The surface this antibody covers is mostly helical, with adjoining loops and a mix of hydrophobic and charged side chains. It belongs to a LexA family protein from Lacticaseibacillus.

Target sequence: MRMLTPKQWRDRYIKILTLIDQSLDYQGCPPTLDSMGDKLHLSKSSVQVALVHMRRNGLVNWDRNAPRSLWVTEKGVSLYEEALHD

Starting antibody Fv: VH: QVQLVQSGAEVKKPGSSVKVSCKASGGSIKYYAVSWVRQAPGQGLEYLGYIVAAVDFPRYNQKFKGRVTITADKSTSTAYMELSSLRSEDTAVYYCARDGGSKGGSTPFGYWGQGTMVTVSS VL: DVVMTQSPLSLPVTLGQPASISCRSSQSLVDVYGKNLLYWFQQRPGQSPRRLIYKASNRDSGVPDRFSGSGSGTDFTLKISRVEAEDVGVYYCMQTLHNPPTFGQGTKLEIK

Computed backbone of the complex, before any changes:
């Protein structure tokens, strides 16, 4: 298990939400794990762990039977918008 | 309300460089794309590129590859665009624009700066 | 690059009459969720552009309801139901689905 503080996890969540939102707005599809890893300087597995953690916390979701179905929930959007006022 | 304030007009010689700043107030640029667009006198709009400060991820229009550099400083909420090897055809108003201003997220080109006139003349 | 073609390029309109601006893209603007990544901007004389419509048909906050956007795929339309004096300016469509984002040539709306 990664030994991140709550603040470090929040920072990682917001960065991932930013990348998802940007990919949907400028490429019309969710980002790949590889592309997120490259931009965040994280391994593919670390990105996947973070996404699972975010899903558990209701920030993102996906259809396990549909590739590239990742989306941001209403709660995830709220977190992203909250970070704008930090 | 987010406001984007750009640096003042510049007059430059061919072959030199210009760096335009775009400072946000009333909000942050950290987690949003800040794009740069230019408009030559009497002409339409042309996209240069963008950056997302939080991930230090610039993307560029290939037309300007090697001449444009886009950066951001999260601590001052300021984005920068530098254009090198200036030519007379680079004379234009340069705009910054931040995503946002719509329901449910970050929508492209939501807030615009006032523009910065860059004149390239011999 | 995706070419965005606007028609007409010049649009003189009698005050109080409707106006319609066409935007055609060289490629489909439909994303994987069925949304059209097309945007409309207004640039009043001497001012910065202002976004009016996002994702083809959604009006931004503070934009009068006389503005509406429609269309899908490659063909899009901006309509102004009753032109007012403050509507004078140049209107641009823009796409973001295909890198790089590209703008139409602009349509100059003016009062006859």
């Amino acid at each position: 298990m990664r030994m991140l503080t709550p603040k470090q996890w929040r920072d990682r969540y917001i960065k991932i939400l930013t990348l998802i939102d940007q990919s949907l707005d400028y490429q019309g599809c969710p980002p790949t794990l590889d592309s997120m890893g490259d931009k965040l300087h994280l391994s593919k597995s670390s990105v996947q762990v973070a996404l699972v953690h975010m899903r558990r916390n209701g920030l993102v979701n996906w259809d396990r039977n549909a590739p590239r179905s990742l989306w941001v929930t209403e709660k995830g959007v709220s977190l992203y918008e909250e970070a704008l006022h930090d | 309300q987010v406001q984007l304030v750009q640096s003042g007009a510049e007059v430059k010689k061919p072959g030199s460089s210009v760096k335009v700043s775009c400072k946000a107030s009333g909000g942050s640029i950290k987690y949003y794309a800040v794009s740069w667009v230019r408009q030559a006198p009497g002409q339409g709009l042309e996209y240069l590129g963008y950056i997302v400060a939080a991930v230090d991820f610039p993307r560029y229009n290939q037309k300007f590859k090697g001449r444009v550099t886009i950066t951001a400083d999260k601590s001052t909420s300021t984005a920068y665009m530098e254009l090198s090897s200036l030519r007379s055809e680079d004379t234009a108003v340069y705009y910054c624009a931040r995503d946002g201003g719509s329901k449910g997220g970050s929508t492209p080109f939501g807030y615009w700066g006032q523009g910065t006139m860059v004149t390239v003349s011999s | 690059d995706v070419v965005m073609t606007q028609s007409p390029l010049s649009l003189p309109v009698t005050l109080g009459q409707p106006a319609s601006i066409s935007c055609r893209s060289s490629q489909s603007l439909v994303d994987v969720y069925g949304k059209n990544l097309l945007y409309w901007f207004q640039q009043r004389p001497g001012q910065s552009p202002r976004r009016l419509i996002y994702k083809a048909s959604n009006r931004d906050s503070g934009v009068p309801d006389r503005f509406s956007g429609s269309g899908s795929g490659t063909d899009f339309t901006l309509k102004i139901s009753r032109v007012e004096a403050e509507d004078v300016g140049v209107y641009y469509c823009m796409q973001t689905l295909h890198n790089p984002p590209t703008f139409g040539q602009g349509t100059k709306l003016e009062i006859k």

Antibody residues are labelled heavy or light, and unlabelled residues are the target's. Numbering is sequential along each chain. Every structure and binding effect here is computed, not measured. Each variant is compared with the reference, the best design so far.

What happens with tryptophan in place of heavy Ser28 and tyrosine in place of light Thr96? The serine grazes Leu84, while the threonine rests against Tyr26 and hydrogen-bonds to the Asp25 backbone.

Prediction: The variant is a poorer predicted binder, with no reliable bound structure. Tyrosine may be too large to reproduce the threonine's hydrogen bond, though either mutation could be responsible.

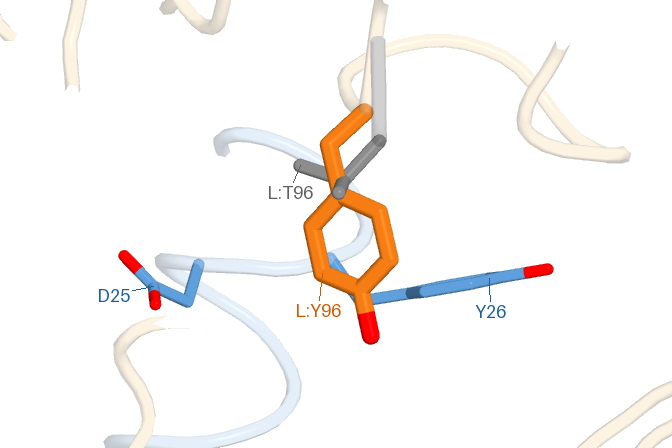
Tyrosine in place of light Thr96 beside Asp25 and Tyr26, with the old side chain gray, the new one orange and target residues blue. Only one of the repeated predictions is pictured each time, with dashes for its possible hydrogen bonds; the discussion ignores those that don't recur across predictions.

How about lysine in place of both heavy Tyr31 and heavy Arg59, with leucine in place of light Tyr33? Heavy Tyr31 contacts Ile14, Tyr80 and Ala83, and the arginine sits near the similarly charged Lys39. Light Tyr33 meets Leu24 and Pro30 and hydrogen-bonds to the Leu70 backbone.

Prediction: The calculation strongly disfavors this combination and leaves its placement uncertain. Removing two well-engaged aromatic rings is a plausible cause.

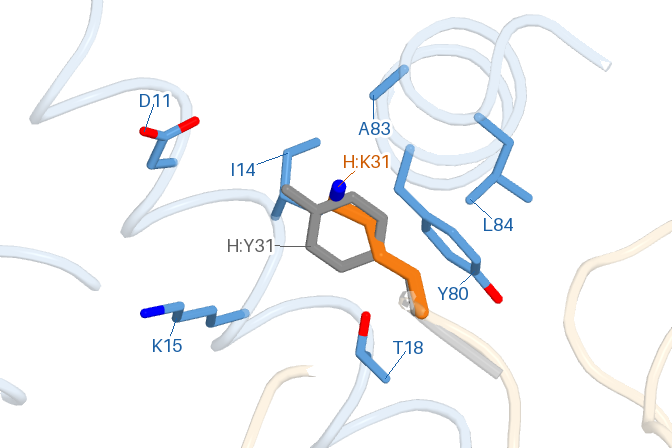
Lysine in place of heavy Tyr31, near Ile14, Tyr80 and Ala83.

Does the interface suit glutamate in place of heavy Ala54 and methionine in place of light Thr96? The alanine just reaches Lys15, and the threonine engages Asp25 and Tyr26.

Prediction: This pair is predicted to bind worse. Glutamate lies against Lys15 without forming a salt bridge. Methionine keeps the Tyr26 contact but has no hydroxyl for the Asp25 backbone, which may explain the loss.

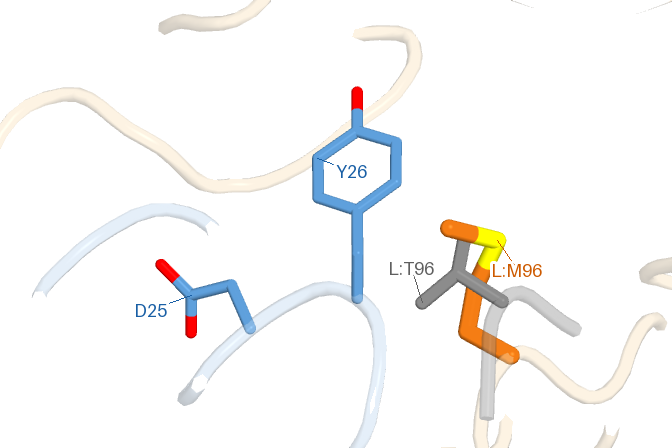
Methionine in place of light Thr96, beside Asp25 and Tyr26.

What does isoleucine in place of light Leu37 do? This CDR-L1 leucine brushes Leu24, Asp25 and Gly28.

Prediction: A weaker binder is expected, and no dependable complex emerges. Branching closer to the backbone might disturb the loop, but such faint contacts do not explain the result.

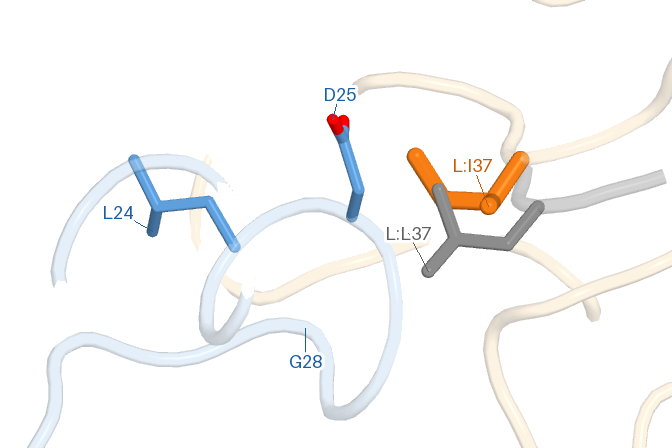
Isoleucine in place of light Leu37, near Leu24, Asp25 and Gly28.

And phenylalanine in place of heavy Ser28, the CDR-H1 residue that skims Leu84?

Prediction: Predicted binding is about the same, so the reference stays. The ring reaches His85 and Asp86, while heavy Tyr31 loses its packing against Tyr80. The two changes may cancel.

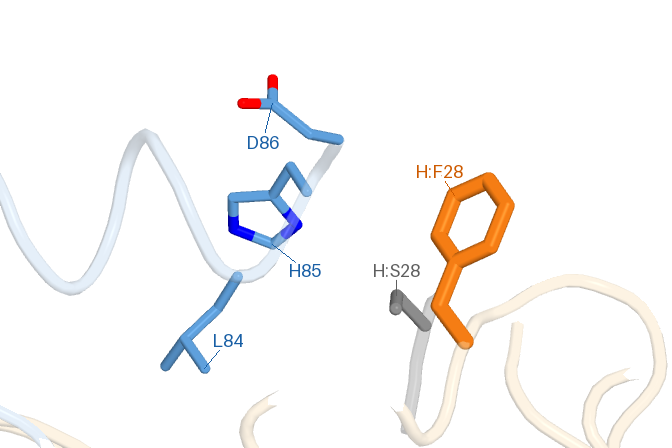
Phenylalanine in place of heavy Ser28, with Leu84, His85 and Asp86.

What follows from arginine in place of heavy Gly104? This CDR-H3 glycine makes only glancing contact with Val77.

Prediction: The variant is a better predicted binder and becomes the reference. Arginine forms a salt bridge with Glu74, so the gain probably comes from reaching a charge that glycine leaves unpaired.

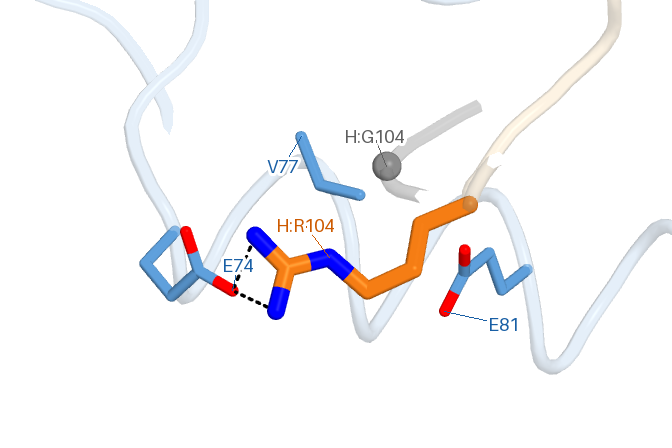
Arginine in place of heavy Gly104, with Glu74, Val77 and Glu81.

How does the antibody fare with glycine in place of heavy Ala33, isoleucine in place of light Thr96 and asparagine in place of light Leu97? All three original residues border Tyr26. The alanine also grazes Gln22, and the leucine Gln27 and Gly28.

Prediction: It is expected to be a much weaker binder, and its position on the target is unresolved. Isoleucine branches like threonine but lacks the hydroxyl that bonds to Asp25. The other mutations may also loosen the fit around Tyr26.

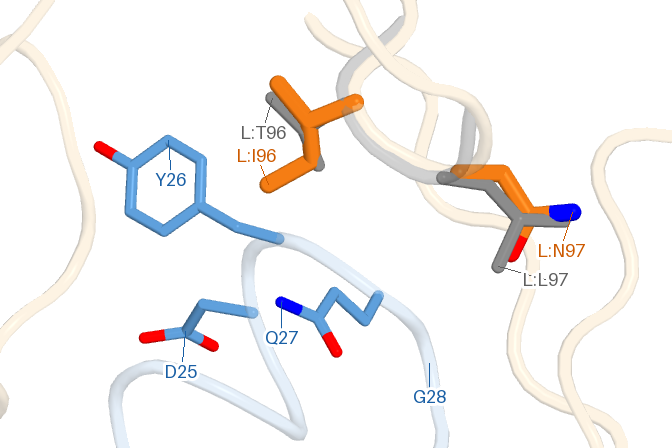
Isoleucine in place of light Thr96 and asparagine in place of light Leu97, overlaid on the reference pose beside Asp25 through Gly28.

What about threonine in place of heavy Ser106, tyrosine in place of light Asp31 and arginine in place of light Tyr39? The serine lightly touches Asp21, Asp25 and Tyr80, the aspartate sits against Gly28, and light Tyr39 brushes Asp25.

Prediction: This set is predicted to bind far worse, with no trustworthy structure to inspect. Crowding near Gly28 is possible, but no single mutation can be blamed.

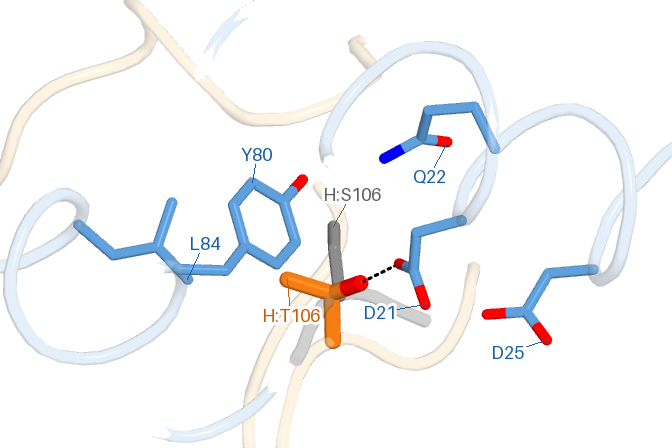
Threonine in place of heavy Ser106, near Asp21, Asp25 and Tyr80.

What if CDR-L1 carries lysine in place of light Asp31 and alanine in place of light Val32? The aspartate contacts Gly28. The valine shares a backbone hydrogen bond with that glycine and leans on Cys29.

Prediction: The result is a much poorer predicted binder that cannot be placed reliably. Reversing a charge while trimming its neighbor may unsettle the pairing between the two backbones.

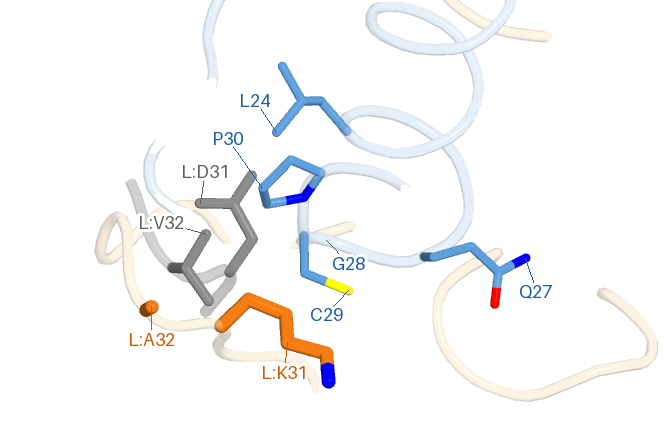
Lysine in place of light Asp31 and alanine in place of light Val32, near Gly28 and Cys29.

What comes of asparagine in place of heavy Asp99, arginine in place of heavy Gly105 and glutamate in place of light Asp31? Heavy Asp99 hydrogen-bonds to Tyr26 but lies near the negative Asp25. The glycine's backbone bonds to Glu81, and light Asp31 touches Gly28.

Prediction: The trio is disfavored by the calculation. Asparagine bonds to Gln22, arginine engages Tyr80 and Leu84, and glutamate stays against Gly28. Losing the bonds to Tyr26 and Glu81 may outweigh both the new contacts and the relief of charge repulsion.

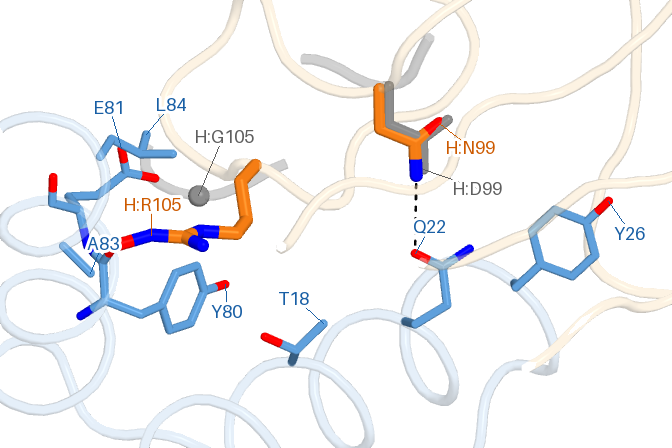
Arginine in place of heavy Gly105 and asparagine in place of heavy Asp99, with Gln22, Tyr26, Tyr80 and Glu81.

How do aspartate in place of heavy Phe57 and threonine in place of both heavy Pro58 and heavy Ser106 compare? The phenylalanine lies against Lys39, the proline has no lasting target contact, and the serine skims Asp21, Asp25 and Tyr80.

Prediction: This variant is predicted to bind far better, and all three mutations enter the reference. Heavy Asp57 forms a salt bridge with Lys39, while heavy Thr106 hydrogen-bonds to Asp21 and Asp25 and contacts Leu84. Heavy Thr58 stays off the target. The new polar pairings probably help, though their shares cannot be separated. Heavy Thr106 also appeared in a strongly disfavored set, a reminder that a group's outcome need not apply to each member.

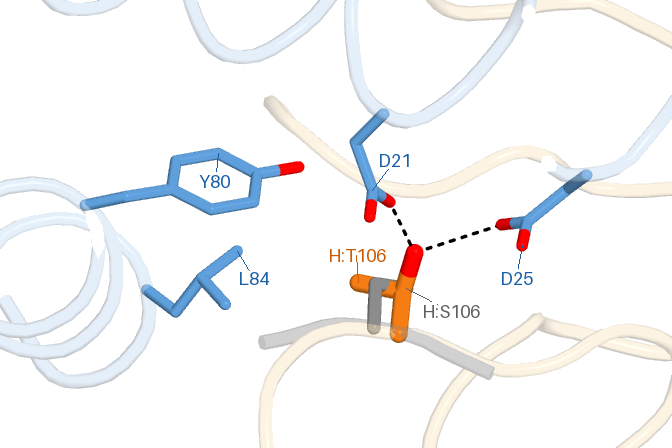
Threonine in place of heavy Ser106, with Asp21, Asp25 and Leu84.

Does serine in place of light Asn36 matter? This CDR-L1 asparagine has no consistent partner on the target.

Prediction: The calculation has no clear preference, and asparagine is retained. Serine finds no partner either.

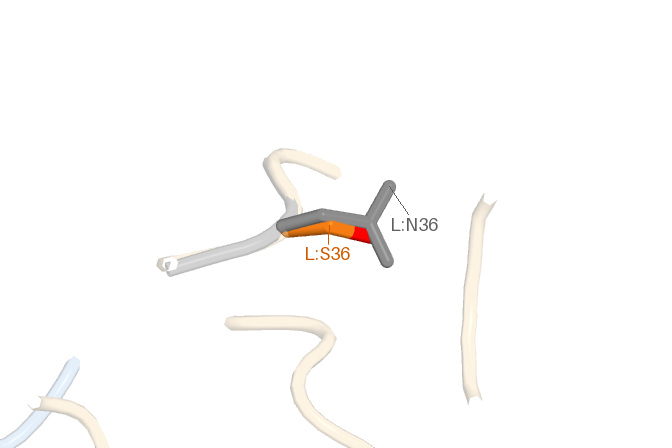
Serine in place of light Asn36, with no target residue close enough to show.

What is the effect of valine in place of light Pro101, a CDR-L3 residue just within reach of Tyr26?

Prediction: It is expected to bind about as well, leaving the reference unchanged. Valine sits more fully against Tyr26, apparently without net benefit.

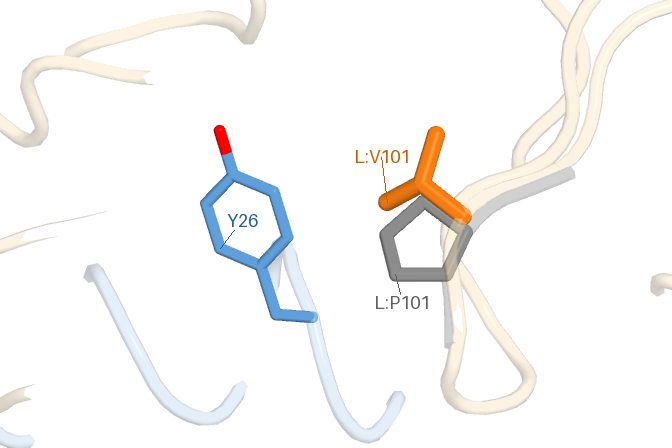
Valine in place of light Pro101, beside Tyr26.

What about proline in place of heavy Gly101 and glutamine in place of light His98? Neither original residue is in regular contact with the target.

Prediction: The pair is favored by the calculation and carried forward. Neither new residue engages the target, but heavy Arg104 gains a hydrogen bond to the Val72 backbone. Proline may stiffen CDR-H3 in a useful shape, although glutamine could also contribute.

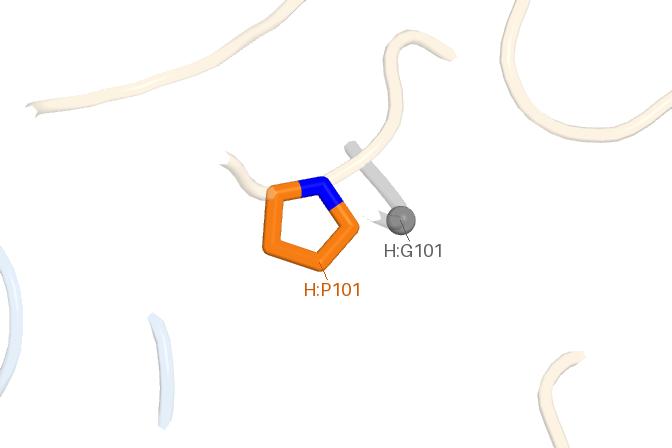
Proline in place of heavy Gly101, with no target residue near enough to draw.

What happens with aspartate in place of heavy Ala54, histidine in place of heavy Arg59 and tyrosine in place of light Leu37? The alanine grazes Lys15, and the leucine Leu24, Asp25 and Gly28. The arginine now bonds to the Tyr26 backbone and rests on Gln27.

Prediction: A much weaker binder is expected, despite a new salt bridge from aspartate to Lys15. Histidine keeps the Gln27 contact but not the Tyr26 bond, tyrosine only brushes Leu24 and Asp25, and light Val32 loses its backbone bond to Gly28. Those missing hydrogen bonds may cost more than the bridge provides.

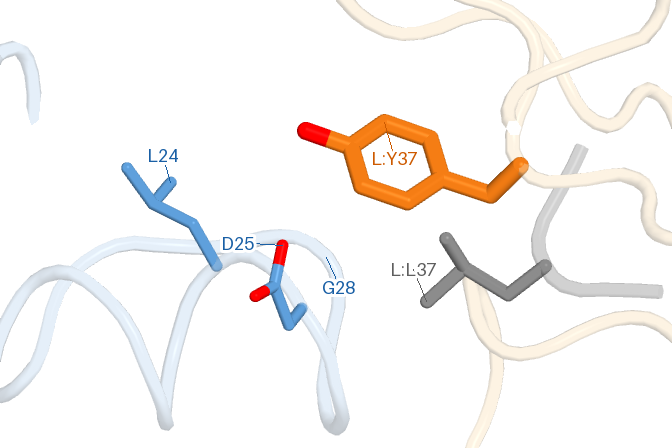
Tyrosine in place of light Leu37, near Leu24, Asp25 and Gly28.

The best design overall carries heavy Asp57, Thr58, Pro101, Arg104 and Thr106, together with light Gln98. It is a far better predicted binder than the starting antibody.

Final sequence: VH: QVQLVQSGAEVKKPGSSVKVSCKASGGSIKYYAVSWVRQAPGQGLEYLGYIVAAVDDTRYNQKFKGRVTITADKSTSTAYMELSSLRSEDTAVYYCARDGPSKRGTTPFGYWGQGTMVTVSS VL: DVVMTQSPLSLPVTLGQPASISCRSSQSLVDVYGKNLLYWFQQRPGQSPRRLIYKASNRDSGVPDRFSGSGSGTDFTLKISRVEAEDVGVYYCMQTLQNPPTFGQGTKLEIK

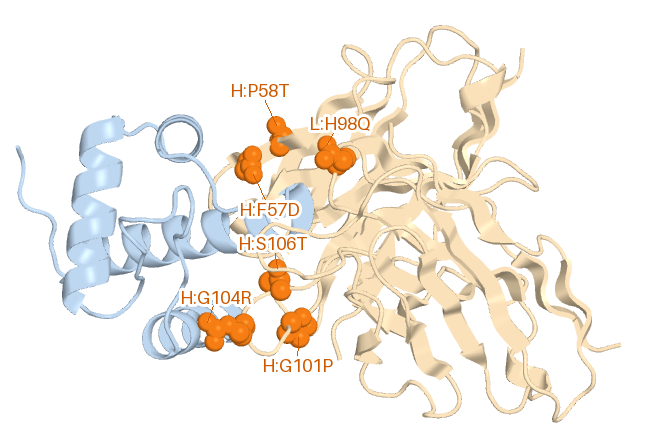
The final complex, with the target pale blue, the antibody pale orange and side chains that differ from the start as orange spheres.

The predictions favor a close fit around the target's stretch from Asp25 to Cys29. Light Thr96 supplies a small hydroxyl-bearing side chain, heavy Asp99 and heavy Arg59 hydrogen-bond to Tyr26, and light Val32 pairs with the Gly28 backbone. Aromatic rings at heavy 31 and light 33 cover nearby hydrophobic patches.

Around that core, the favored designs offer an acid at heavy 57 for Lys39, a long basic side chain at heavy 104 for Glu74, and threonine at heavy 106 for Asp21 and Asp25, perhaps supported by a stiffer CDR-H3. The calculations argue against replacing light Leu37 and, on evidence from combined mutations only, light Thr96 or light Asp31. They also discourage adding bulk or a salt bridge at the expense of the core's existing hydrogen bonds.